Designing an antibody Fv against a DUF6892 domain-containing protein

The surface that this antibody covers on its target, a DUF6892 domain-containing protein, is made mostly of loops, with a few residues contributed by helices. It combines a strongly acidic stretch with several aromatic side chains.

Target sequence: MFRDFNFKLLVIDKLMYQDKVIQPRFRIADVLHAKGATGDLWKYLYEQDLLYTVLEEARQYFTDLEITPDQLAAVDELTTDGGLEIYHQCSPFWDGEDDLFDVTSLDDLALLPNLRVIHGGDEAMMAAPGAEDILKARGIAVG

Starting antibody: VH: QVQLVQSGAEVKKPGASVKVSCKAFGYTDTSLKLHWVRQAPGQGLEWVGWIRPKTGATNYAQKFQGRVTMTRDTSISTAYMELSRLRSDDTAVYYCARNDDSGPGAKIWGQGTMVTVSS VL: DIQMTQSPSSVSASVGDRVTIACRASESIEIYLNWYQQRPGKAPQLLIYAASNLLSGVPSRFSGSGSGTDFTLTINSLQPEDFATYYCQQTFRARWTFGGGTKLEIK

Backbone model:
Amino acid sequence: MFRDFNFKLLVIDKLMYQDKVIQPRFRIADVLHAKGATGDLWKYLYEQDLLYTVLEEARQYFTDLEITPDQLAAVDELTTDGGLEIYHQCSPFWDGEDDLFDVTSLDDLALLPNLRVIHGGDEAMMAAPGAEDILKARGIAVG
Amino acid sequence: QVQLVQSGAEVKKPGASVKVSCKAFGYTDTSLKLHWVRQAPGQGLEWVGWIRPKTGATNYAQKFQGRVTMTRDTSISTAYMELSRLRSDDTAVYYCARNDDSGPGAKIWGQGTMVTVSS
Amino acid sequence: DIQMTQSPSSVSASVGDRVTIACRASESIEIYLNWYQQRPGKAPQLLIYAASNLLSGVPSRFSGSGSGTDFTLTINSLQPEDFATYYCQQTFRARWTFGGGTKLEIK
């Protein structure tokens, strides 16, 4: 079971949006459209004080999403980039500027026995205490 | 509400270093990246890099890797950009810029610091 | 890094004209494209974010459109204050890149 929601998002991005192993893909736009958000989405979210937040619909969906041991074992790489599709699905106007999606614990690395590479050089993964040493000890290349 | 105020103009010789400061006034969210952007006279905007004040993490454009160092002192709400081994083509106005949490895009810019590198 | 190609590099136009400025990304940036206006001697000012959203206080004669790789800034019925340089910028990746700029001059 994942301890860090933002770490789980990286895994889901790999499996659902990049590799398309988990289907059907979650689309926040469909959920919001069904709730009547068909006009100016920025204004809709702004008026509800939801800009730069993880929308509850996305939080609930990804929290509840089950990932099998075989799916976890298939993850040999992750990407840490402000442009990941899953970030847009959680927060449609998030632009990588704040720490909303920073990973603060690497305990969940234990769930990914075959992870060898983390792409991207931004701080999202490095916000966790001792991240550089932990990744090095596991033999995970960062690039 | 938030204001970014930069240090004054600098004149430097080739081979020297320059350190430009950017002080924030008003509410400051240290989790937001602070970006540095430069503009040579008559030229376009060129991204130099960012620092996240909360953690000190940085990311530099490849062109500046090894010559630029970005730091901060959160106790006085100030970020710094130091560029070493200056060349004449480093002559530019250097801006600090950031978001304000109301949507994408850099909404807050410092006034700019002219750095002139000449023999 | 994502390359941002802006065209034209300059345009001459009269007050009242309609002007269109193009920006193309070397790979998809979805909607993460911003437009800035810069007047001589001043810092850039954000006009449009996320391809098509006007910043509060920006006149409605400005509009943005596009997604993926191709984006457009349109100014309807130019006013004297609109003669400036315009830059596009991607924020899809952590490393920002700007277009080369389009200088809008009075004819």
């Amino acid at each position: 079971m994942f301890r860090d929601f933002n770490f789980k998002l990286l895994v889901i991005d790999k499996l659902m949006y990049q590799d398309k192993v988990i289907q059907p893909r979650f689309r926040i736009a469909d959920v919001l459209h069904a709730k009547g958000a068909t006009g100016d989405l920025w204004k809709y979210l702004y008026e509800q004080d939801l800009l730069y937040t993880v929308l509850e619909e996305a939080r609930q969906y990804f929290t509840d999403l089950e990932i099998t041991p075989d799916q976890l074992a298939a993850v040999d790489e992750l990407t840490t980039d402000g442009g990941l599709e899953i970030y847009h699905q959680c927060s449609p106007f998030w632009d990588g500027e704040d720490d909303l999606f920073d990973v603060t614990s690497l305990d969940d690395l234990a769930l990914l026995p075959n992870l060898r590479v983390i792409h991207g050089g931004d701080e999202a993964m490095m916000a966790a205490p001792g991240a550089e040493d932990i990744l090095k000890a596991r033999g995970i290349a960062v690039g | 509400q938030v204001q970014l105020v930069q240090s004054g103009a600098e004149v430097k010789k080739p081979g020297a270093s320059v350190k430009v400061s950017c002080k924030a006034f008003g509410y400051t969210d240290t989790s937001l990246k602070l970006h540095w952007v430069r503009q040579a006279p008559g030229q376009g905007l060129e991204w130099v890099g960012w620092i996240r004040p909360k953690t000190g993490a940085t990311n530099y454009a490849q062109k500046f890797q090894g010559r630029v160092t970005m730091t901060r002192d959160t106790s006085i709400s100030t970020a710094y950009m130091e560029l070493s081994r200056l060349r004449s083509d480093d002559t530019a106005v250097y801006y600090c810029a950031r978001n304000d949490d109301s949507g994408p895009g850099a909404k807050i810019w410092g006034q700019g610091t002219m750095v002139t590198v000449s023999s | 890094d994502i390359q941002m190609t802006q065209s034209p590099s300059s345009v001459s136009a009269s007050v009242g004209d309609r002007v269109t400025i193009a920006c193309r990304a070397s790979e998809s940036i979805e909607i993460y494209l911003n437009w800035y206006q810069q007047r001589p001697g001043k810092a850039p000012q954000l006009l449009i974010y996320a391809a098509s959203n006007l910043l509060s206080g920006v006149p409605s004669r400005f509009s943005g459109s596009g997604s993926g790789t191709d984006f457009t800034l349109t100014i309807n019925s130019l006013q004297p204050e609109d003669f400036a340089t315009y830059y596009c910028q991607q924020t899809f990746r952590a490393r920002w890149t700007f277009g080369g700029g389009t200088k809008l001059e009075i004819k």

Numbering runs sequentially along each chain and follows no antibody scheme. Antibody residues are marked heavy or light, and numbered residues without either mark belong to the target. All structures and binding outcomes here come from computational prediction, and none has been measured.

At the start, the heavy chain lies against the acidic loop from Asp95 to Asp99, while the light chain reaches Trp42, Asp81, His88, Pro92 and Glu97. Each design makes one change to the current lead, the best design so far, and is compared with it. The starting antibody is the first lead.

1. Light Tyr32, in CDR-L1, hydrogen bonds to His88 and to the backbone of Pro92. What happens when light Y32F removes its hydroxyl? Result: The modelled interface improves, and this design becomes the current lead. The hydrogen bonds are gone, and the ring rests against His88, Phe93 and Asp95. This partly aromatic patch appears to suit a plain ring better than one whose hydroxyl must be accommodated.

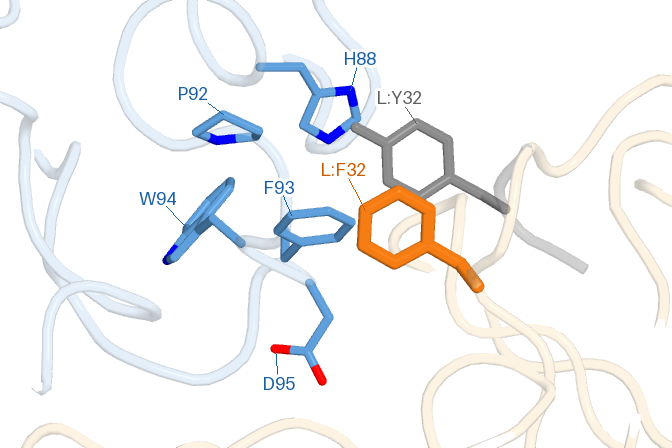
Light Y32F with His88, Pro92, Phe93, Trp94 and Asp95, showing the old side chain in gray, the new one in orange and target residues in blue. In every panel, a dashed line is a polar contact in that particular model; only those that persist from model to model count as bonds in the text.

2. Heavy Lys33, in CDR-H1, hydrogen bonds to the backbone of Gly96 and lies against Glu97, with which it also shares a backbone hydrogen bond. How does heavy K33L fare? Result: The modelled interface deteriorates sharply, and the lead is unchanged. The antibody can no longer be placed reliably on the target. Leucine has neither a charge nor a side-chain donor, which probably makes it a poor partner for the acidic loop.

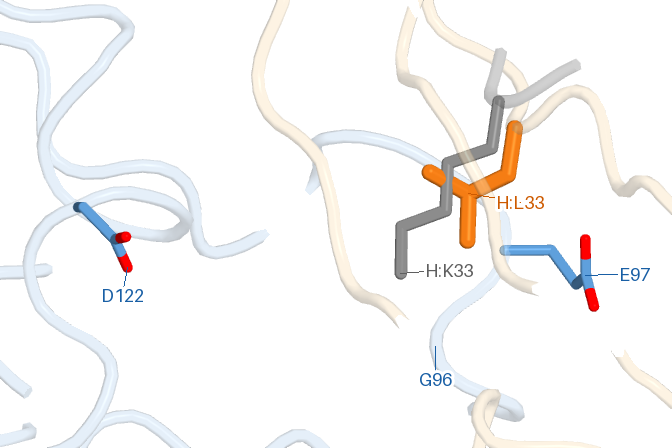
Heavy K33L, shown with Gly96, Glu97 and Asp122.

3. What if heavy K33H puts histidine in place of the same lysine, beside Gly96 and Glu97? Result: The modelled interface deteriorates, so lysine stays. Histidine preserves the packing and backbone bond with Glu97 but loses the bond to Gly96, and heavy Arg52 loses its bond to the Glu97 backbone. New contacts of light Arg93 with Gly83 and light Ala94 with Gly96 do not compensate. Being polar, histidine may fit better than leucine while still lacking lysine's reach and dependable charge.

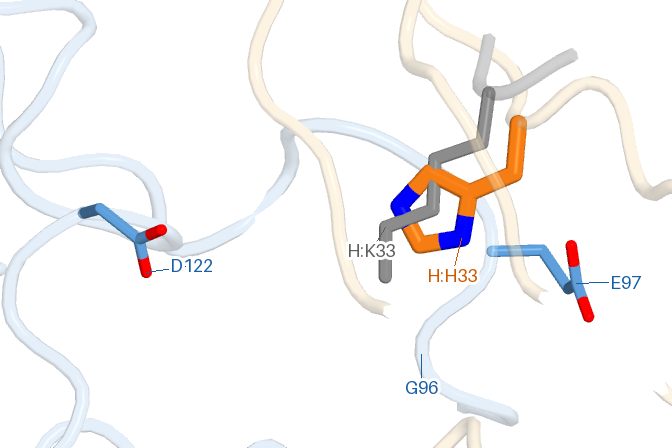
Heavy K33H beside Gly96, Glu97 and Asp122.

4. Heavy Thr58, in CDR-H2, only grazes Glu123. What does the positive charge of heavy T58R do? Result: The modelled interface holds about steady, and the change is not kept. The arginine merely brushes Asp122 and forms no salt bridge, suggesting that a charge gains little just by being near acidic residues.

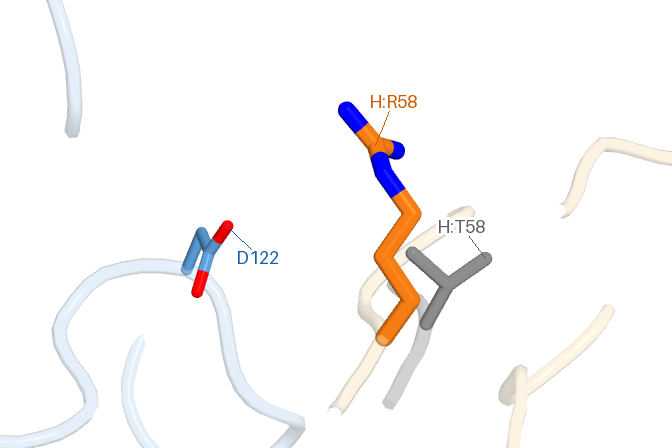
Heavy T58R with Asp122.

5. Heavy Arg52, in CDR-H2, hydrogen bonds to the backbones of Glu97 and Asp98 and leans on Asp99. What follows from reversing its charge with heavy R52E? Result: There is a large deterioration in the modelled interface, and arginine is retained. No dependable arrangement of the complex emerges. Glutamate cannot donate hydrogen bonds as arginine does, and the loop's carboxylates probably repel it.

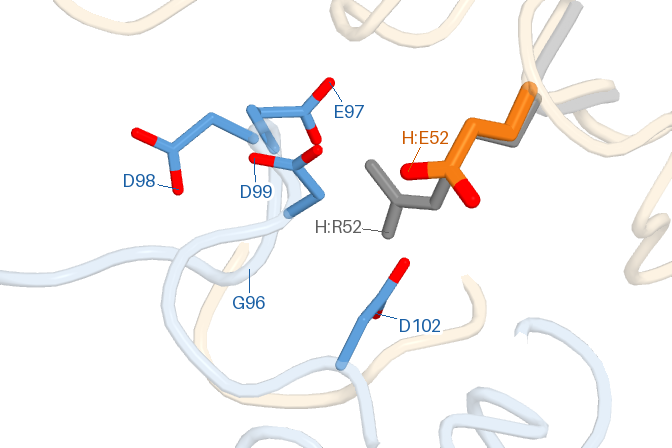
Heavy R52E, laid onto the earlier design's pose, with Gly96, Glu97, Asp98, Asp99 and Asp102.

6. Light Ile31, in CDR-L1, sits against Phe93. How does the polar replacement light I31Q compare? Result: Little changes in the quality of the modelled interface, and the lead stands. Glutamine makes no consistent contact with the target, so the isoleucine's packing seems to contribute little.

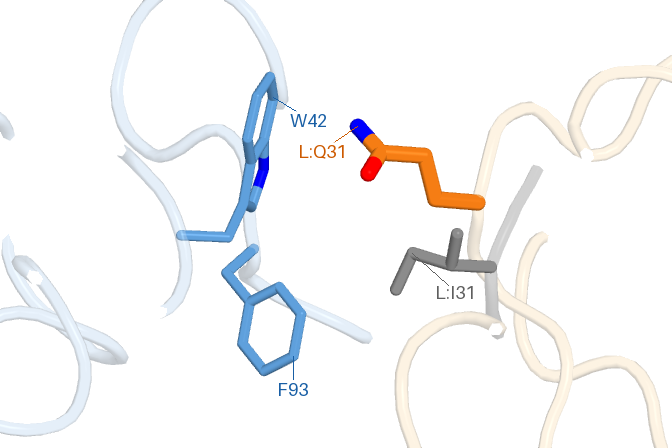
Light I31Q with Trp42 and Phe93.

7. Heavy Ser31, in CDR-H1, touches Asp99. What is the effect of a much larger side chain, heavy S31F? Result: The modelled interface is about as good as before, and serine remains. The ring lies against both Asp98 and Asp99, but a nonpolar face presumably gains little from covering charged residues.

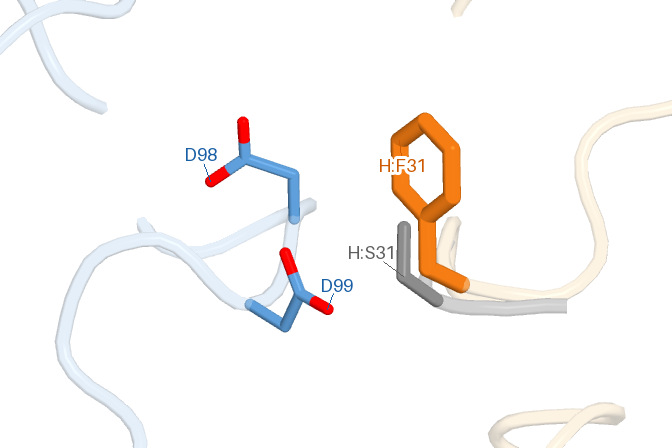
Heavy S31F beside Asp98 and Asp99.

8. Light Glu30, in CDR-L1, makes only glancing contact with His88. What does light E30I bring? Result: The modelled interface deteriorates, and the change is dropped. Isoleucine finds no steady partner on the target. The loss of so faint a contact hardly explains the outcome, though a branched, nonpolar side chain may be ill suited to polar surroundings here.

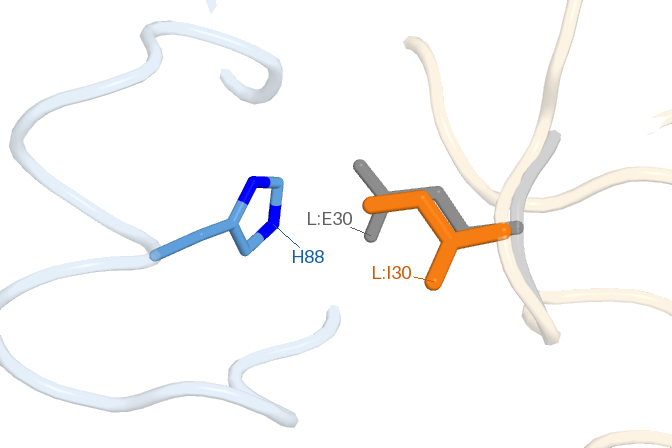
Light E30I with His88.

9. Suppose the same glutamate at the edge of His88 becomes lysine. How does light E30K fare? Result: This time the modelled interface improves, giving a new lead that carries light Y32F and E30K. The lysine forms a salt bridge with Glu85 and a hydrogen bond to His88. Since removing the acid with isoleucine does not help, the gain probably comes from what lysine adds, a positive donor on a chain long enough to reach these partners.

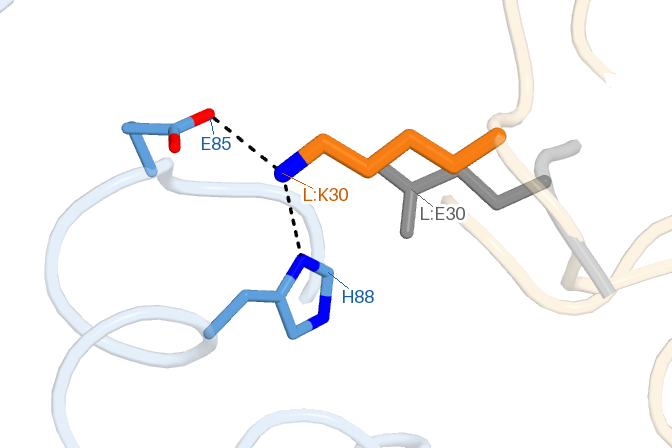
Light E30K with Glu85 and His88.

10. Light Asn53, in CDR-L2, rests on Trp42. What happens when light N53L makes it nonpolar? Result: The modelled interface comes out roughly level, so asparagine stays. Leucine settles against Phe93, as does light Ala50, and heavy Pro104 gains contact with Tyr52 and Phe93. Meanwhile light Tyr49 leaves Trp42 and heavy Arg52 leaves Asp99. The gains and losses may simply cancel.

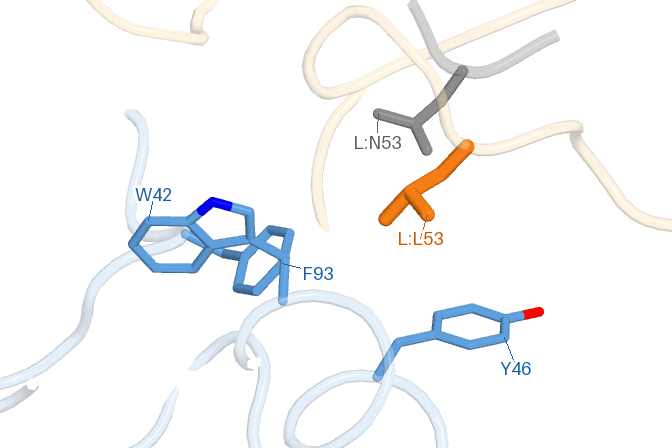
Light N53L with Trp42, Tyr46 and Phe93.

11. Light Arg93, in CDR-L3, forms a salt bridge with Asp81. What comes of exchanging one base for another in light R93K? Result: The modelled interface is essentially unchanged, and the lead keeps arginine. Lysine lies against Asp81 and maintains the salt bridge, so either positive group seems able to fill this role.

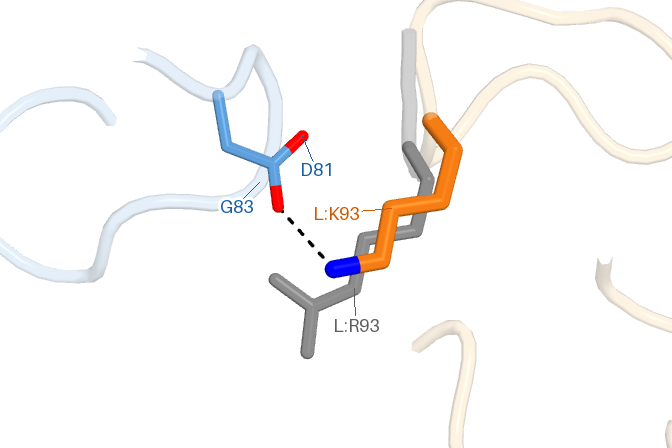
Light R93K beside Asp81 and Gly83.

12. Light Tyr49, a framework residue, lies against Trp42. What does shrinking it with light Y49V do? Result: The modelled interface improves greatly, and the change joins light Y32F and E30K in the current lead. Valine still meets Trp42, while heavy Pro104 in CDR-H3 gains packing against Leu51, Tyr52 and Phe93. Heavy Arg52 loses its contact with Asp99, and light Phe92 its backbone hydrogen bond with Gly83. A plausible reading is that the smaller side chain lets the target's hydrophobic patch settle closer to CDR-H3.

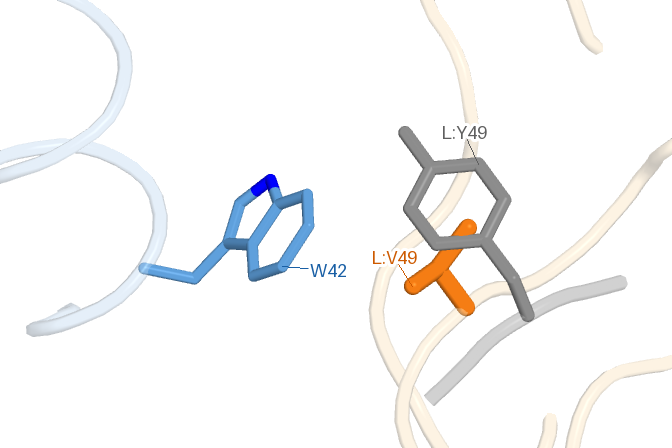
Light Y49V with Trp42.

13. Heavy Ser102, in CDR-H3, skims Asp49 and Leu51. Does the extra methyl group of heavy S102T matter? Result: The modelled interface stays much the same, and the change is set aside. Threonine brushes the same residues just as lightly, apparently without filling any useful space.

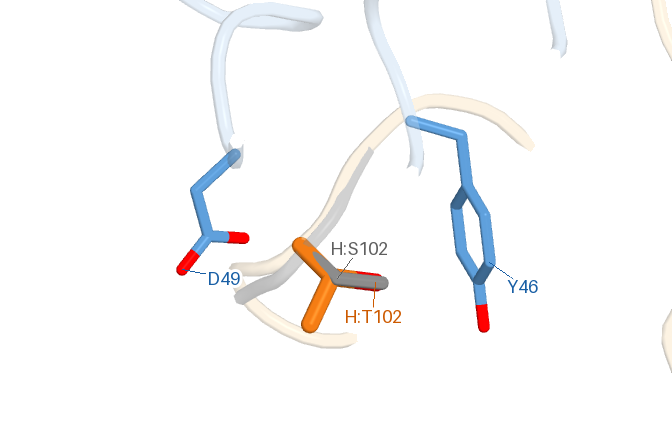
Heavy S102T with Tyr46 and Asp49.

14. Light Thr91, in CDR-L3, has marginal contact with Asp95. What if light T91V swaps its hydroxyl for a methyl? Result: No clear difference appears in the modelled interface, and threonine is retained. Valine has a similar shape and the same slight contact, which suggests that the hydroxyl does little for the interface.

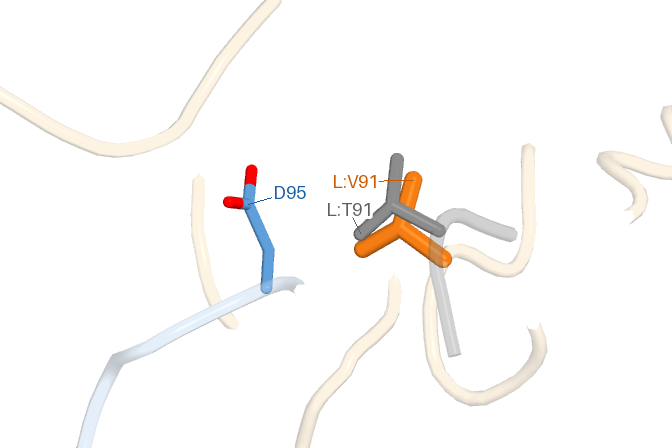
Light T91V beside Asp95.

15. In the current lead, heavy Asp101 of CDR-H3 just reaches Tyr52. How does the longer acid of heavy D101E compare? Result: The modelled interface remains on a par with that of the lead, which stands. Glutamate also only grazes Tyr52, so the added length seems to find no partner. Elsewhere, heavy Trp50 comes against Glu123 without evident benefit.

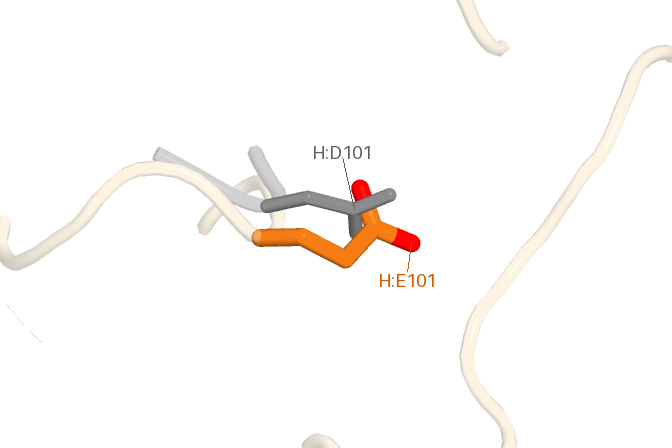
Heavy D101E, with no target residue near enough to be drawn.

16. Heavy Ser31 still rests against Asp99. What happens when heavy S31K places a positive charge there? Result: The modelled interface is about level, and serine stays. Lysine touches Asp99 without forming a salt bridge. Heavy Arg52 gains one with the target's Asp102 but gives up its bond to the Glu97 backbone. With serine, phenylalanine and lysine faring alike, this position appears permissive.

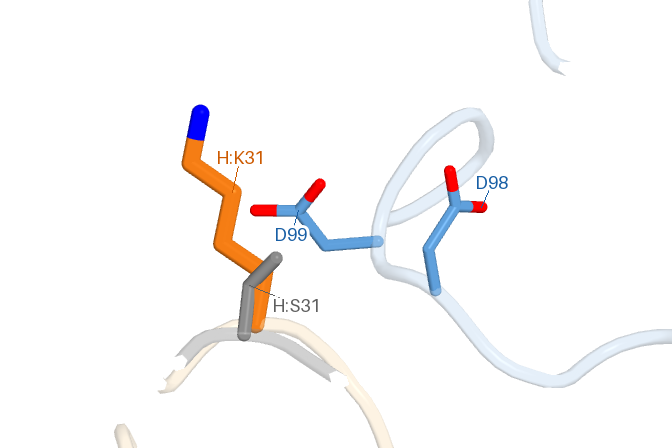
Heavy S31K with Asp98 and Asp99.

17. Light Arg93 remains paired with Asp81. What is the effect of the short, neutral side chain in light R93S? Result: Overall the modelled interface holds steady, and the change is not carried forward. Serine has no lasting target contact, while heavy Trp50 picks up packing against Glu123. The salt bridge seems dispensable, perhaps because water competes for it or because the new contact offsets its loss.

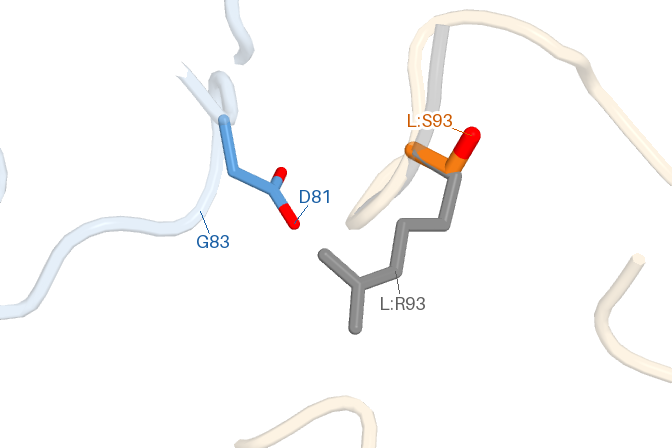
Light R93S with Asp81 and Gly83.

The best overall is design 12, which carries light Y32F, E30K and Y49V with the heavy chain unchanged. Its interface is confidently predicted and, as modelled, far better than that of the start.

Final antibody: VH: QVQLVQSGAEVKKPGASVKVSCKAFGYTDTSLKLHWVRQAPGQGLEWVGWIRPKTGATNYAQKFQGRVTMTRDTSISTAYMELSRLRSDDTAVYYCARNDDSGPGAKIWGQGTMVTVSS VL: DIQMTQSPSSVSASVGDRVTIACRASESIKIFLNWYQQRPGKAPQLLIVAASNLLSGVPSRFSGSGSGTDFTLTINSLQPEDFATYYCQQTFRARWTFGGGTKLEIK

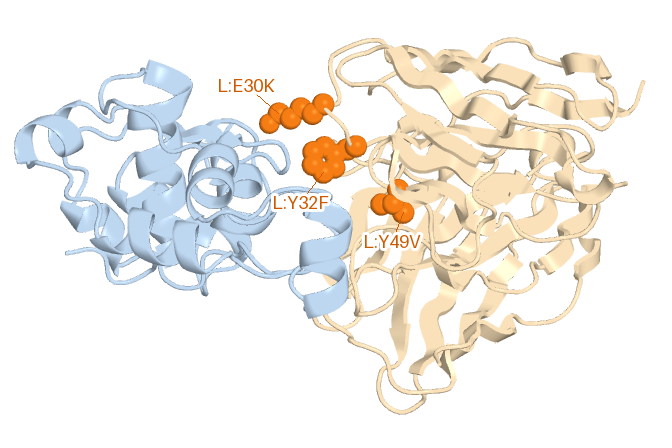
The whole final complex, with the target in pale blue, the antibody in pale orange and the side chains that differ from the start as orange spheres.

Against this target, the predictions favor positive hydrogen bond donors that engage the backbone of the acidic loop. In the final model, heavy Lys33 bonds to Gly96 and Glu97, and heavy Arg52 bonds to the Glu97 backbone while pairing with Glu123. Around them, heavy His35 and light Trp96 bond to Glu97, heavy Asn99 bonds to Tyr52 and Asp95, and heavy Lys54 pairs with Asp99, although no design tests these supporting positions.

On the aromatic part of the site, the predictions favor nonpolar side chains of suitable size: phenylalanine at light 32 against His88 and Phe93, and a compact valine at light 49 against Trp42, with heavy Pro104 nestled among Trp42, Leu51, Tyr52 and Phe93. At light 30 they prefer a lysine that reaches Glu85. Heavy 31, 58, 101 and 102 and light 31, 53, 91 and 93 tolerate the replacements tried but gain nothing clear from them.

The choices to avoid, by these predictions, are an acid at heavy 52, leucine or histidine at heavy 33, isoleucine at light 30 and the bulk of tyrosine at light 49. Added positive charge is favored where it reaches a definite partner, and shows no predicted benefit where it merely sits near the acidic surface.